# Fitting a minibinder to a strand and its flanking helices on a universal stress protein

An exposed β-strand poses two chemical problems at once. Its backbone needs hydrogen-bond partners in the correct register, while its side chains need neighbours of suitable size and polarity. On this target, a UspA-related nucleotide-binding protein from Betaproteobacteria, a hydrophobic strand lay among helices and loops bearing amides and lysines, so a binder had to accommodate both oily and polar surface.

Target sequence: MKILLPVDGSKSALNAAKYVAKLTKQLSSKCTVTLISVHDDIGLSHVKQFVANSVIDDYLREVSEKELKGAQKVLDTAGVKHSMVIKRGNIANEIIALANKEKFDLIVMGSKGRSGILDAIMGSVAQRVGNTAKQAVLLIK

Starting minibinder, 63 residues: MKKRIKARQKVDDEEDDVEFELLANEKYMSKEEVIKLLKTFHEVHNGGKDDENMEFEIEEEEV

All structures and outcomes here came from computational models assessed at the interface, and none was measured.

In the starting model, the binder's second strand paired with the target, Glu21 and Leu23 making backbone hydrogen bonds to target Leu139 and Val137, respectively. Phe41 and Val44, on the binder's helix, rested against a target helix that included Tyr19. Each variant was built on the best design so far and compared with it.

## The binder's loops and first strand

Proline in place of Glu14 produced essentially unaltered predicted binding. Neither side chain made a steady contact from this binder loop, which apparently tolerated both the loss of a charge and a stiffer backbone. The starting design was kept.

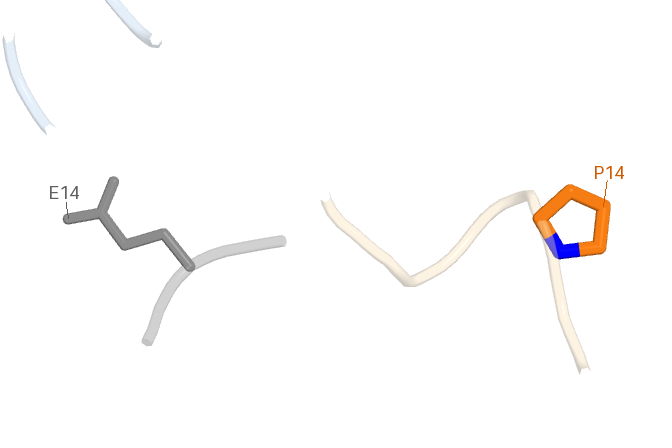
Proline (orange) in place of Glu14 (gray), with the old binder laid onto the new pose and no target residue (blue in the close-ups) near enough to draw. The close-ups each come from a single predicted structure, whose polar contacts are dashed; the discussion ignores those that don't recur across predictions.

Leucine in place of Lys2 left the binder about equally potent in the model. Both residues only grazed target Asn131 from the first strand, so the lysine's charge probably contributed little. Binder Val44 lost its contact with target Lys22, and the substitution was not retained.

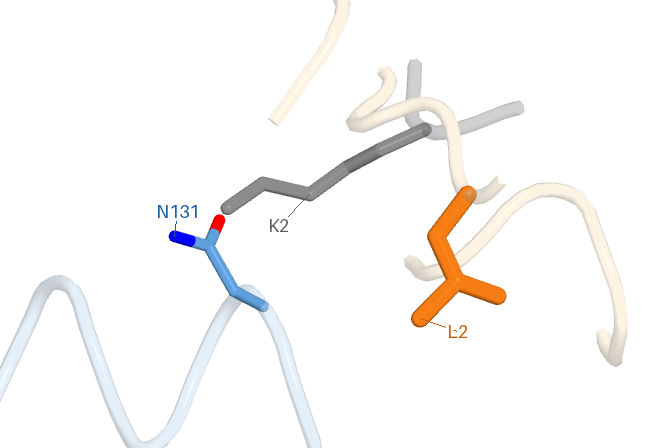
Leucine in place of Lys2 near target Asn131, with the old binder laid onto the new pose.

With lysine in place of Tyr28, predicted binding was reduced. The tyrosine, in a binder loop, had lain against target Lys134, whereas the variant could not be placed with confidence. An aromatic ring offers a lysine a flat surface to rest on, and a second lysine may instead have repelled it.

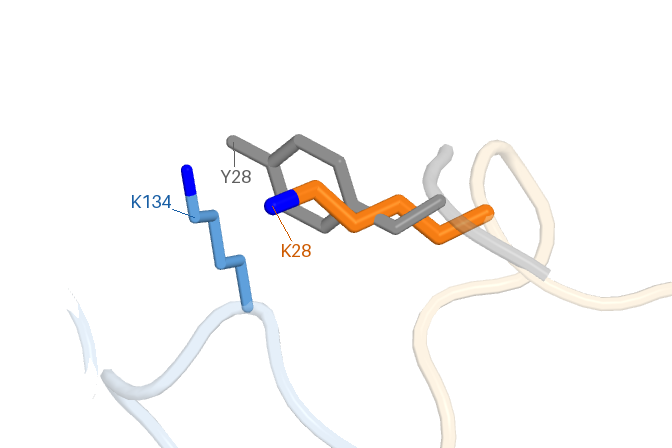
Lysine in place of Tyr28 beside target Lys134, with the variant laid onto the earlier pose.

## Along the pairing strand

With arginine introduced in place of Asn25, computed affinity rose. The asparagine, on the second strand, had made no steady contact. Arginine reached target Asn131 and Thr132, packing against both and hydrogen bonding to the backbone of Thr132. Its length and hydrogen-bond donors plausibly suited this helix end, where carbonyls tend to be exposed. Binder Arg4 also gained a bond to the backbone of target Gln127, and binder Phe20 met target Tyr19. This became the best design so far.

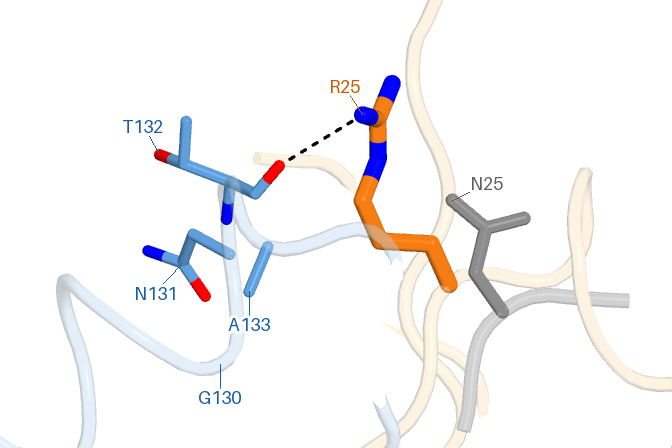
Arginine in place of Asn25, with target Gly130, Asn131, Thr132 and Ala133.

Alanine in place of Glu19 pushed predicted binding downward. This binder loop residue kept its backbone hydrogen bond to target Lys141 but lost the salt bridge and packing with it, suggesting that the acidic side chain mattered in its own right. Farther away, binder Arg25 stopped packing against target Asn131 and Thr132.

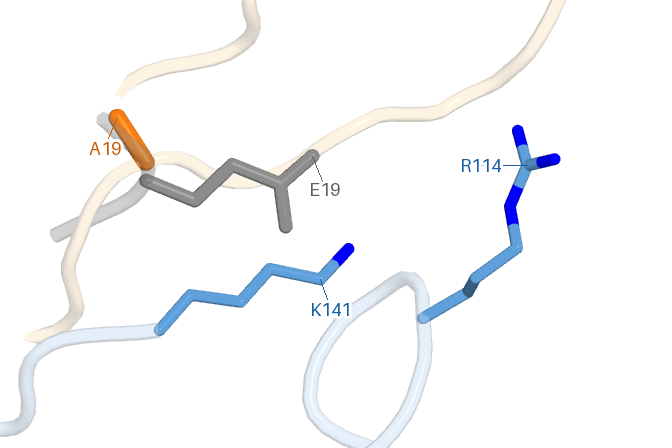
Alanine in place of Glu19, with target Arg114 and Lys141.

Judged against the best design so far, tryptophan in place of Phe20 conferred diminished binding in the model. From the second strand, phenylalanine had touched target Tyr19, Leu138 and Ile140, while tryptophan retained only Leu138. The larger ring probably fitted this hydrophobic patch poorly.

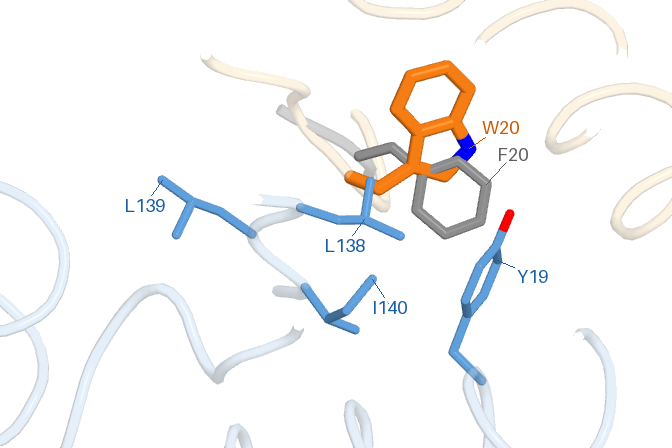
Tryptophan in place of Phe20, with target Tyr19, Leu138, Leu139 and Ile140.

Tyrosine in place of Phe20, together with glutamate in place of Leu22, produced much weaker predicted binding. Both original binder residues had packed against target Leu138, and the variant had no reliable pose. Burying a hydroxyl or a carboxylate there could be costly, though the two effects could not be separated.

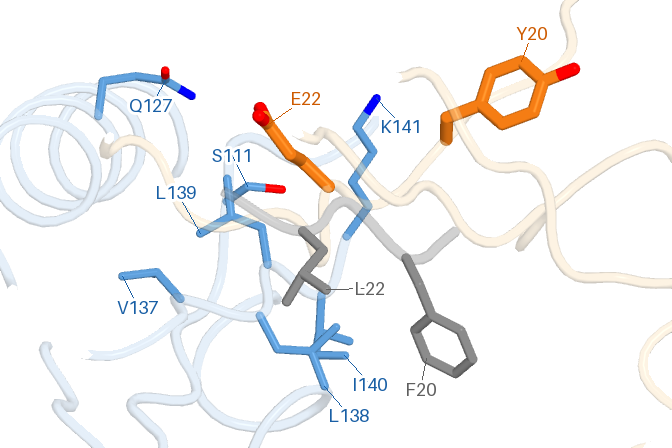
Tyrosine and glutamate in place of Phe20 and Leu22, laid onto the earlier pose beside target residues including Val137, Leu138, Leu139 and Ile140.

Glutamine in place of Arg8 and lysine in place of Arg25 rendered the binder far less potent, by prediction. No dependable pose emerged. Removing binder Arg8 from the like charge of target Lys141 might have been expected to help, while lysine at position 25 may have failed to reproduce arginine's hold on target Asn131 and Thr132. Neither substitution was tested alone.

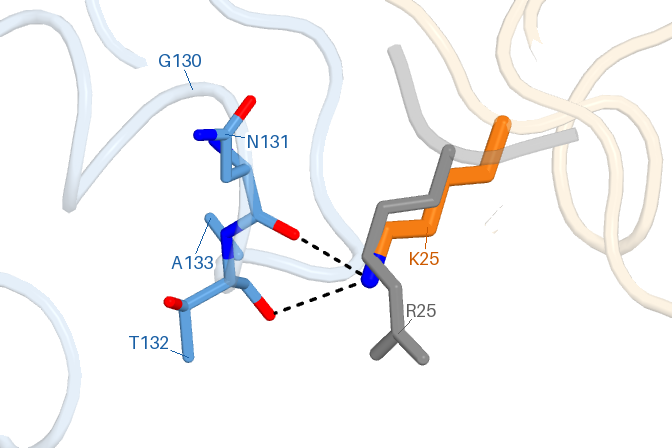
Lysine in place of Arg25, with target Gly130, Asn131, Thr132 and Ala133.

With alanine in place of Arg4 and histidine in place of Leu23, modelled binding was greatly reduced. Binder Arg4 had hydrogen bonded to target Gln127 and Asn131, and binder Leu23 had covered target Gly130 and Leu139. The variant's position was uncertain. A polar ring may have suited the leucine's site badly, but the shortened side chain at position 4 could also have contributed.

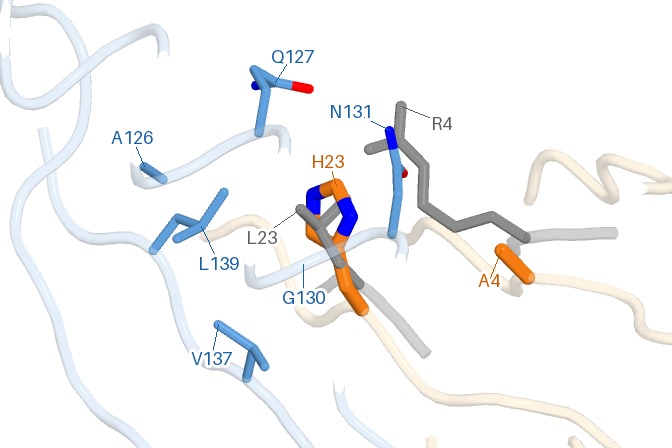
Alanine and histidine in place of Arg4 and Leu23, with target residues including Gln127, Gly130, Asn131, Val137 and Leu139.

With leucine introduced in place of Glu21, computed affinity fell. Both binder residues packed on target Leu139 and paired with its backbone. However, binder Arg4 lost its hydrogen bonds to target Gln127, and binder Glu19 lost its backbone bond to target Lys141. The glutamate may have helped organize its polar surroundings.

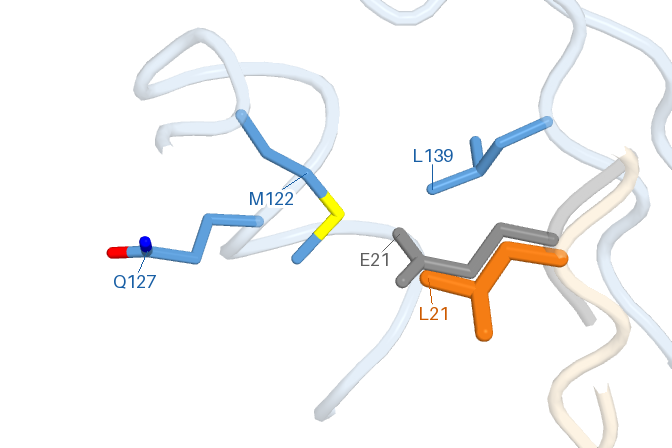
Leucine in place of Glu21, with target Met122, Gln127 and Leu139.

Isoleucine in place of Asp17 pushed predicted binding sharply downward. Neither residue steadily touched the target, so direct contacts did not explain the drop. Binder Arg4 lost its bonds to target Gln127 and its packing on Asn131, perhaps because a branched hydrophobic residue altered the binder's loop.

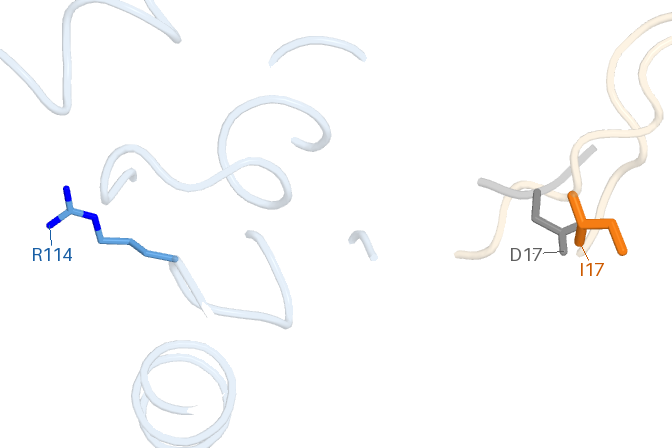
Isoleucine in place of Asp17, with target Arg114.

Against the best design so far, methionine in place of Phe20 conferred improved predicted binding. It touched the same target residues, Tyr19, Leu138 and Ile140, and its flexible chain may have settled among them more comfortably than a rigid ring. Elsewhere, binder His45 gained packing on target Tyr19, while binder Met29 left target Ala136 and binder Arg4 lost its bond to the backbone of target Gln127. Met20 was carried forward alongside Arg25.

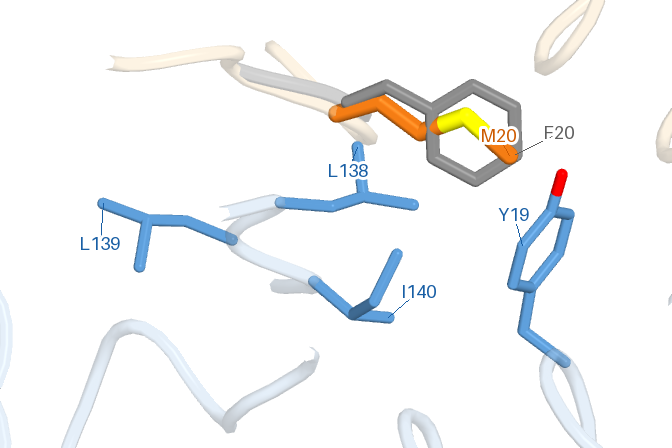
Methionine in place of Phe20, with target Tyr19, Leu138, Leu139 and Ile140.

## The binder's helix and the surrounding sheet

Arginine in place of Asn53 produced much weaker binding in the model. This binder loop position made no steady contact before or after, leaving the cause unclear. The effect seemed indirect, since binder Met20 lost target Ile140, binder Arg25 lost Asn131, and binder Arg4 lost its bond to Gln127.

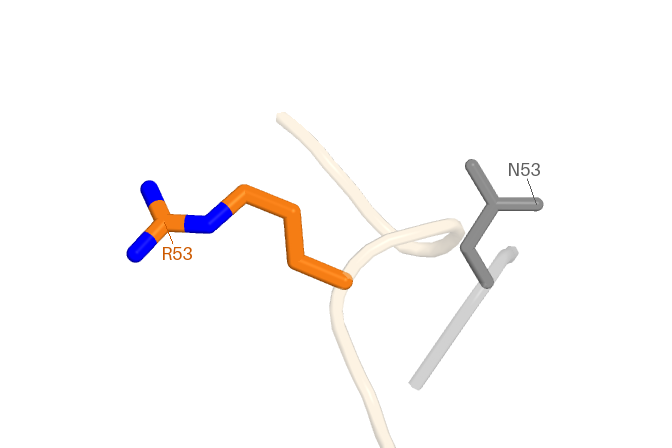
Arginine in place of Asn53, with the old binder laid onto the new pose and no target residue close enough to draw.

Phenylalanine in place of both Arg25 and Leu37 rendered the binder far less potent in the prediction. Phe25 packed against target Asn131, Thr132 and Ala133, but its ring could not supply arginine's hydrogen bond. On the binder's helix, Leu37 had skimmed target Ala136, and Phe37 merely brushed target Met1. The missing bond was a plausible cause, although added bulk in the helix could have shared responsibility.

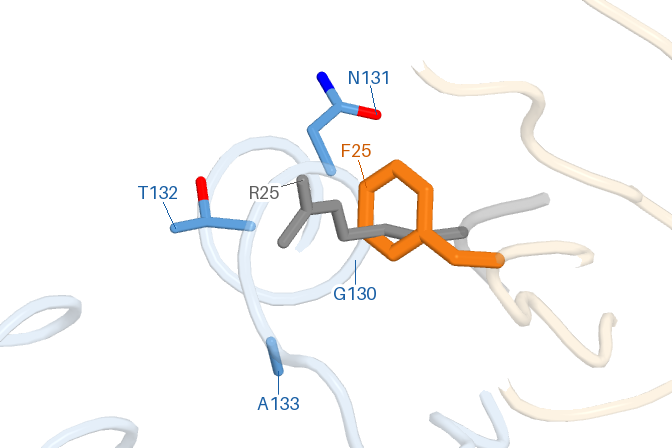
Phenylalanine in place of Arg25, with target Gly130, Asn131, Thr132 and Ala133.

With lysine in place of Arg25 and alanine in place of Val63, predicted binding was greatly reduced. Ala63, on the binder's third strand, still packed on target Asn131 as valine had. Lys25 made only glancing contact with target Asn131, Thr132 and Ala133, without the hydrogen bond. This suggested that positive charge alone was insufficient, though the alanine's share remained unknown.

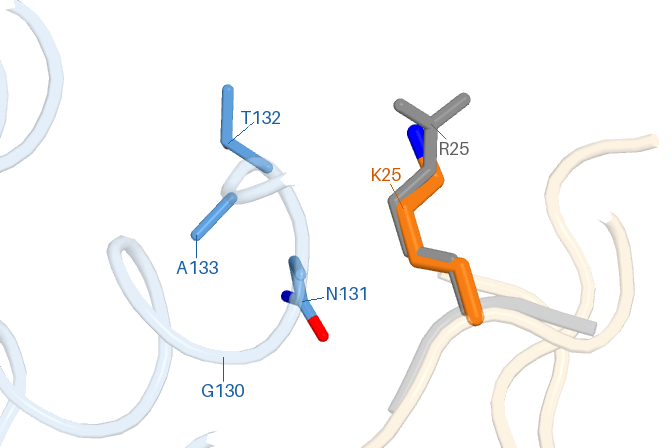
Lysine in place of Arg25, with target Gly130, Asn131, Thr132 and Ala133.

With alanine introduced in place of Leu22, computed affinity fell steeply. The binder's leucine had packed against target Leu138, and without it the model found no convincing arrangement. A methyl group was probably too small to cover that surface. Together with the earlier glutamate variant, this pointed to a need for hydrophobic bulk here.

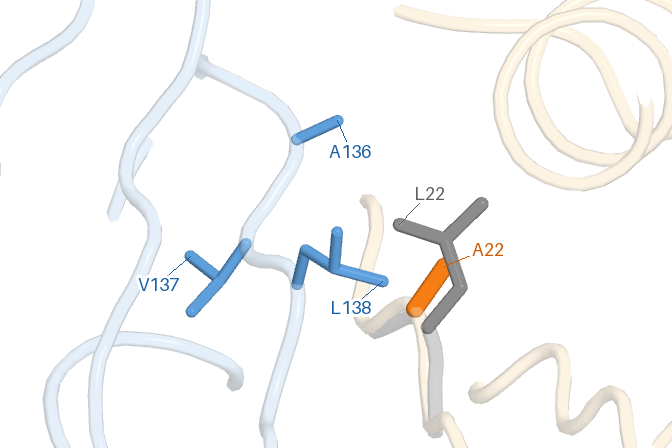
Alanine in place of Leu22, with target Ala136, Val137 and Leu138.

Tyrosine in place of Lys2 pushed predicted binding downward. The binder's lysine had lightly touched target Asn131 and Thr132, and tyrosine made no steady contact. Because leucine had been tolerated earlier, the ring's shape seemed a likelier cause than the lost charge, though such faint contacts explained little.

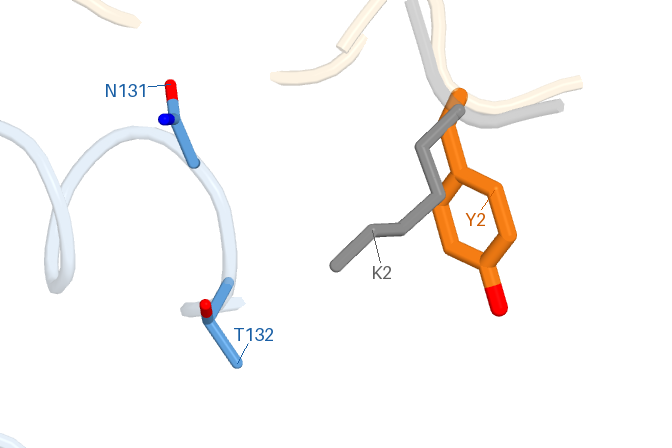
Tyrosine in place of Lys2, with target Asn131 and Thr132.

Judged against the best design so far, glutamine in place of Asp16 with tryptophan in place of His45 conferred greatly diminished modelled binding. On the binder's helix, tryptophan kept histidine's packing on target Tyr19, added packing on target Lys22, and shifted a backbone hydrogen bond from that lysine to target Gln26. In the binder's loop, Asp16 had grazed target Lys141, whereas Gln16 grazed target Asn15. Either the bulkier ring or the lost negative charge might have been responsible.

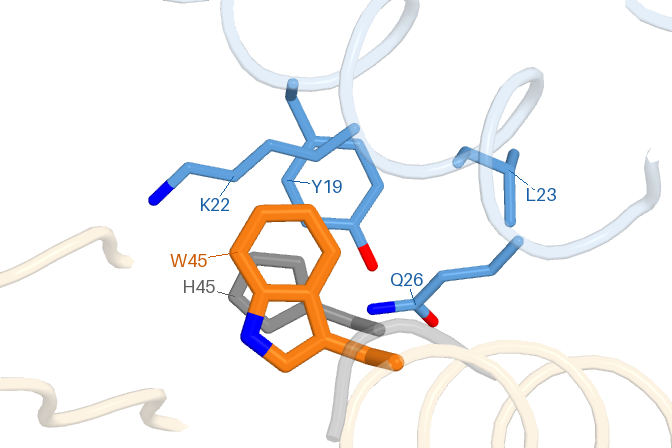
Tryptophan in place of His45, with target Tyr19, Lys22, Leu23 and Gln26 and the old binder laid onto the new pose.

Valine in place of Arg4, together with lysine in place of Glu43, produced tighter predicted binding. Valine gave up arginine's hydrogen bonds to target Gln127 and Asn131 but kept the packing on Asn131, and binder Lys6 now bonded to Gln127. Position 43, on the binder's helix, made no steady contact in either form. Valine may have stabilized the first strand while its neighbour took over the polar role, but neither substitution could be credited alone. Both were kept.

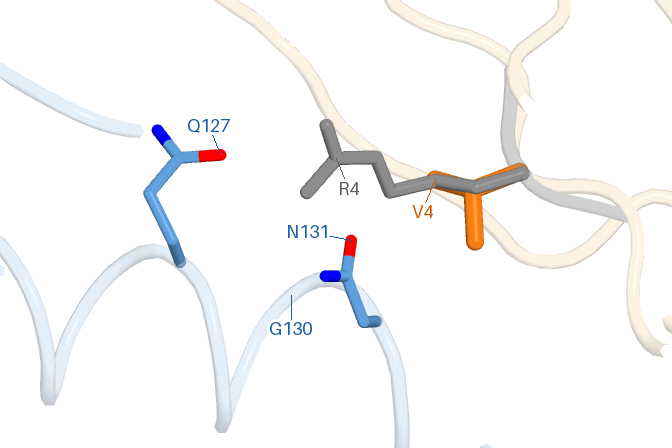
Valine in place of Arg4, with target Gln127, Gly130 and Asn131.

## The interface as a whole

The best design overall carried Val4, Met20, Arg25 and Lys43. It was predicted to bind far better than the starting design, and its interface was modelled with confidence.

Final sequence: MKKVIKARQKVDDEEDDVEMELLAREKYMSKEEVIKLLKTFHKVHNGGKDDENMEFEIEEEEV

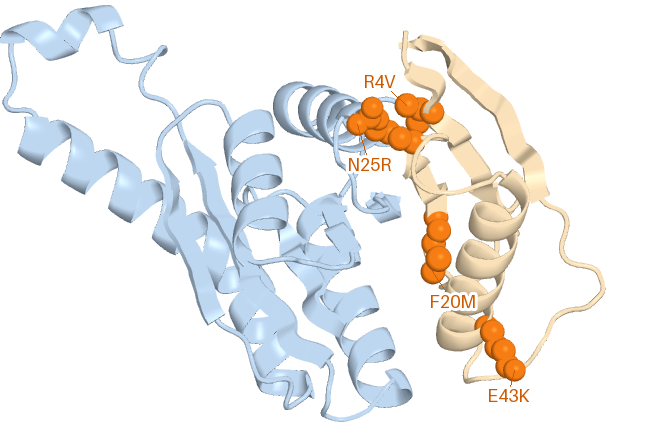
The final complex, with the target pale blue, the binder pale orange and the side chains that differ from the start shown as orange spheres.

The predictions favored a binder strand paired through positions 19, 21 and 23 with target Lys141, Leu139 and Val137. Around target Leu138, they favored flexible methionine at binder position 20 and leucine at 22. Binder Leu23 covered target Gly130 and Leu139, while binder Phe41 and Val44, never varied, completed the packing against the target's helix.

At the polar rim, the models preferred glutamate at binder position 19 for target Lys141, arginine at 25 for the backbone of target Thr132, and tyrosine at 28 against target Lys134. Valine at binder position 4 served beside target Asn131, with binder Lys6 bonding to target Gln127.

The predictions argued against oversized rings at binder positions 2 and 20, a small residue at 22 and leucine at 21. Less certainly, because those substitutions came in pairs, they discouraged polar groups at 20, 22 and 23 and replacements for Arg25. They also favored keeping binder Asp17 and Asn53, where substitutions were costly even without steady contact with the target.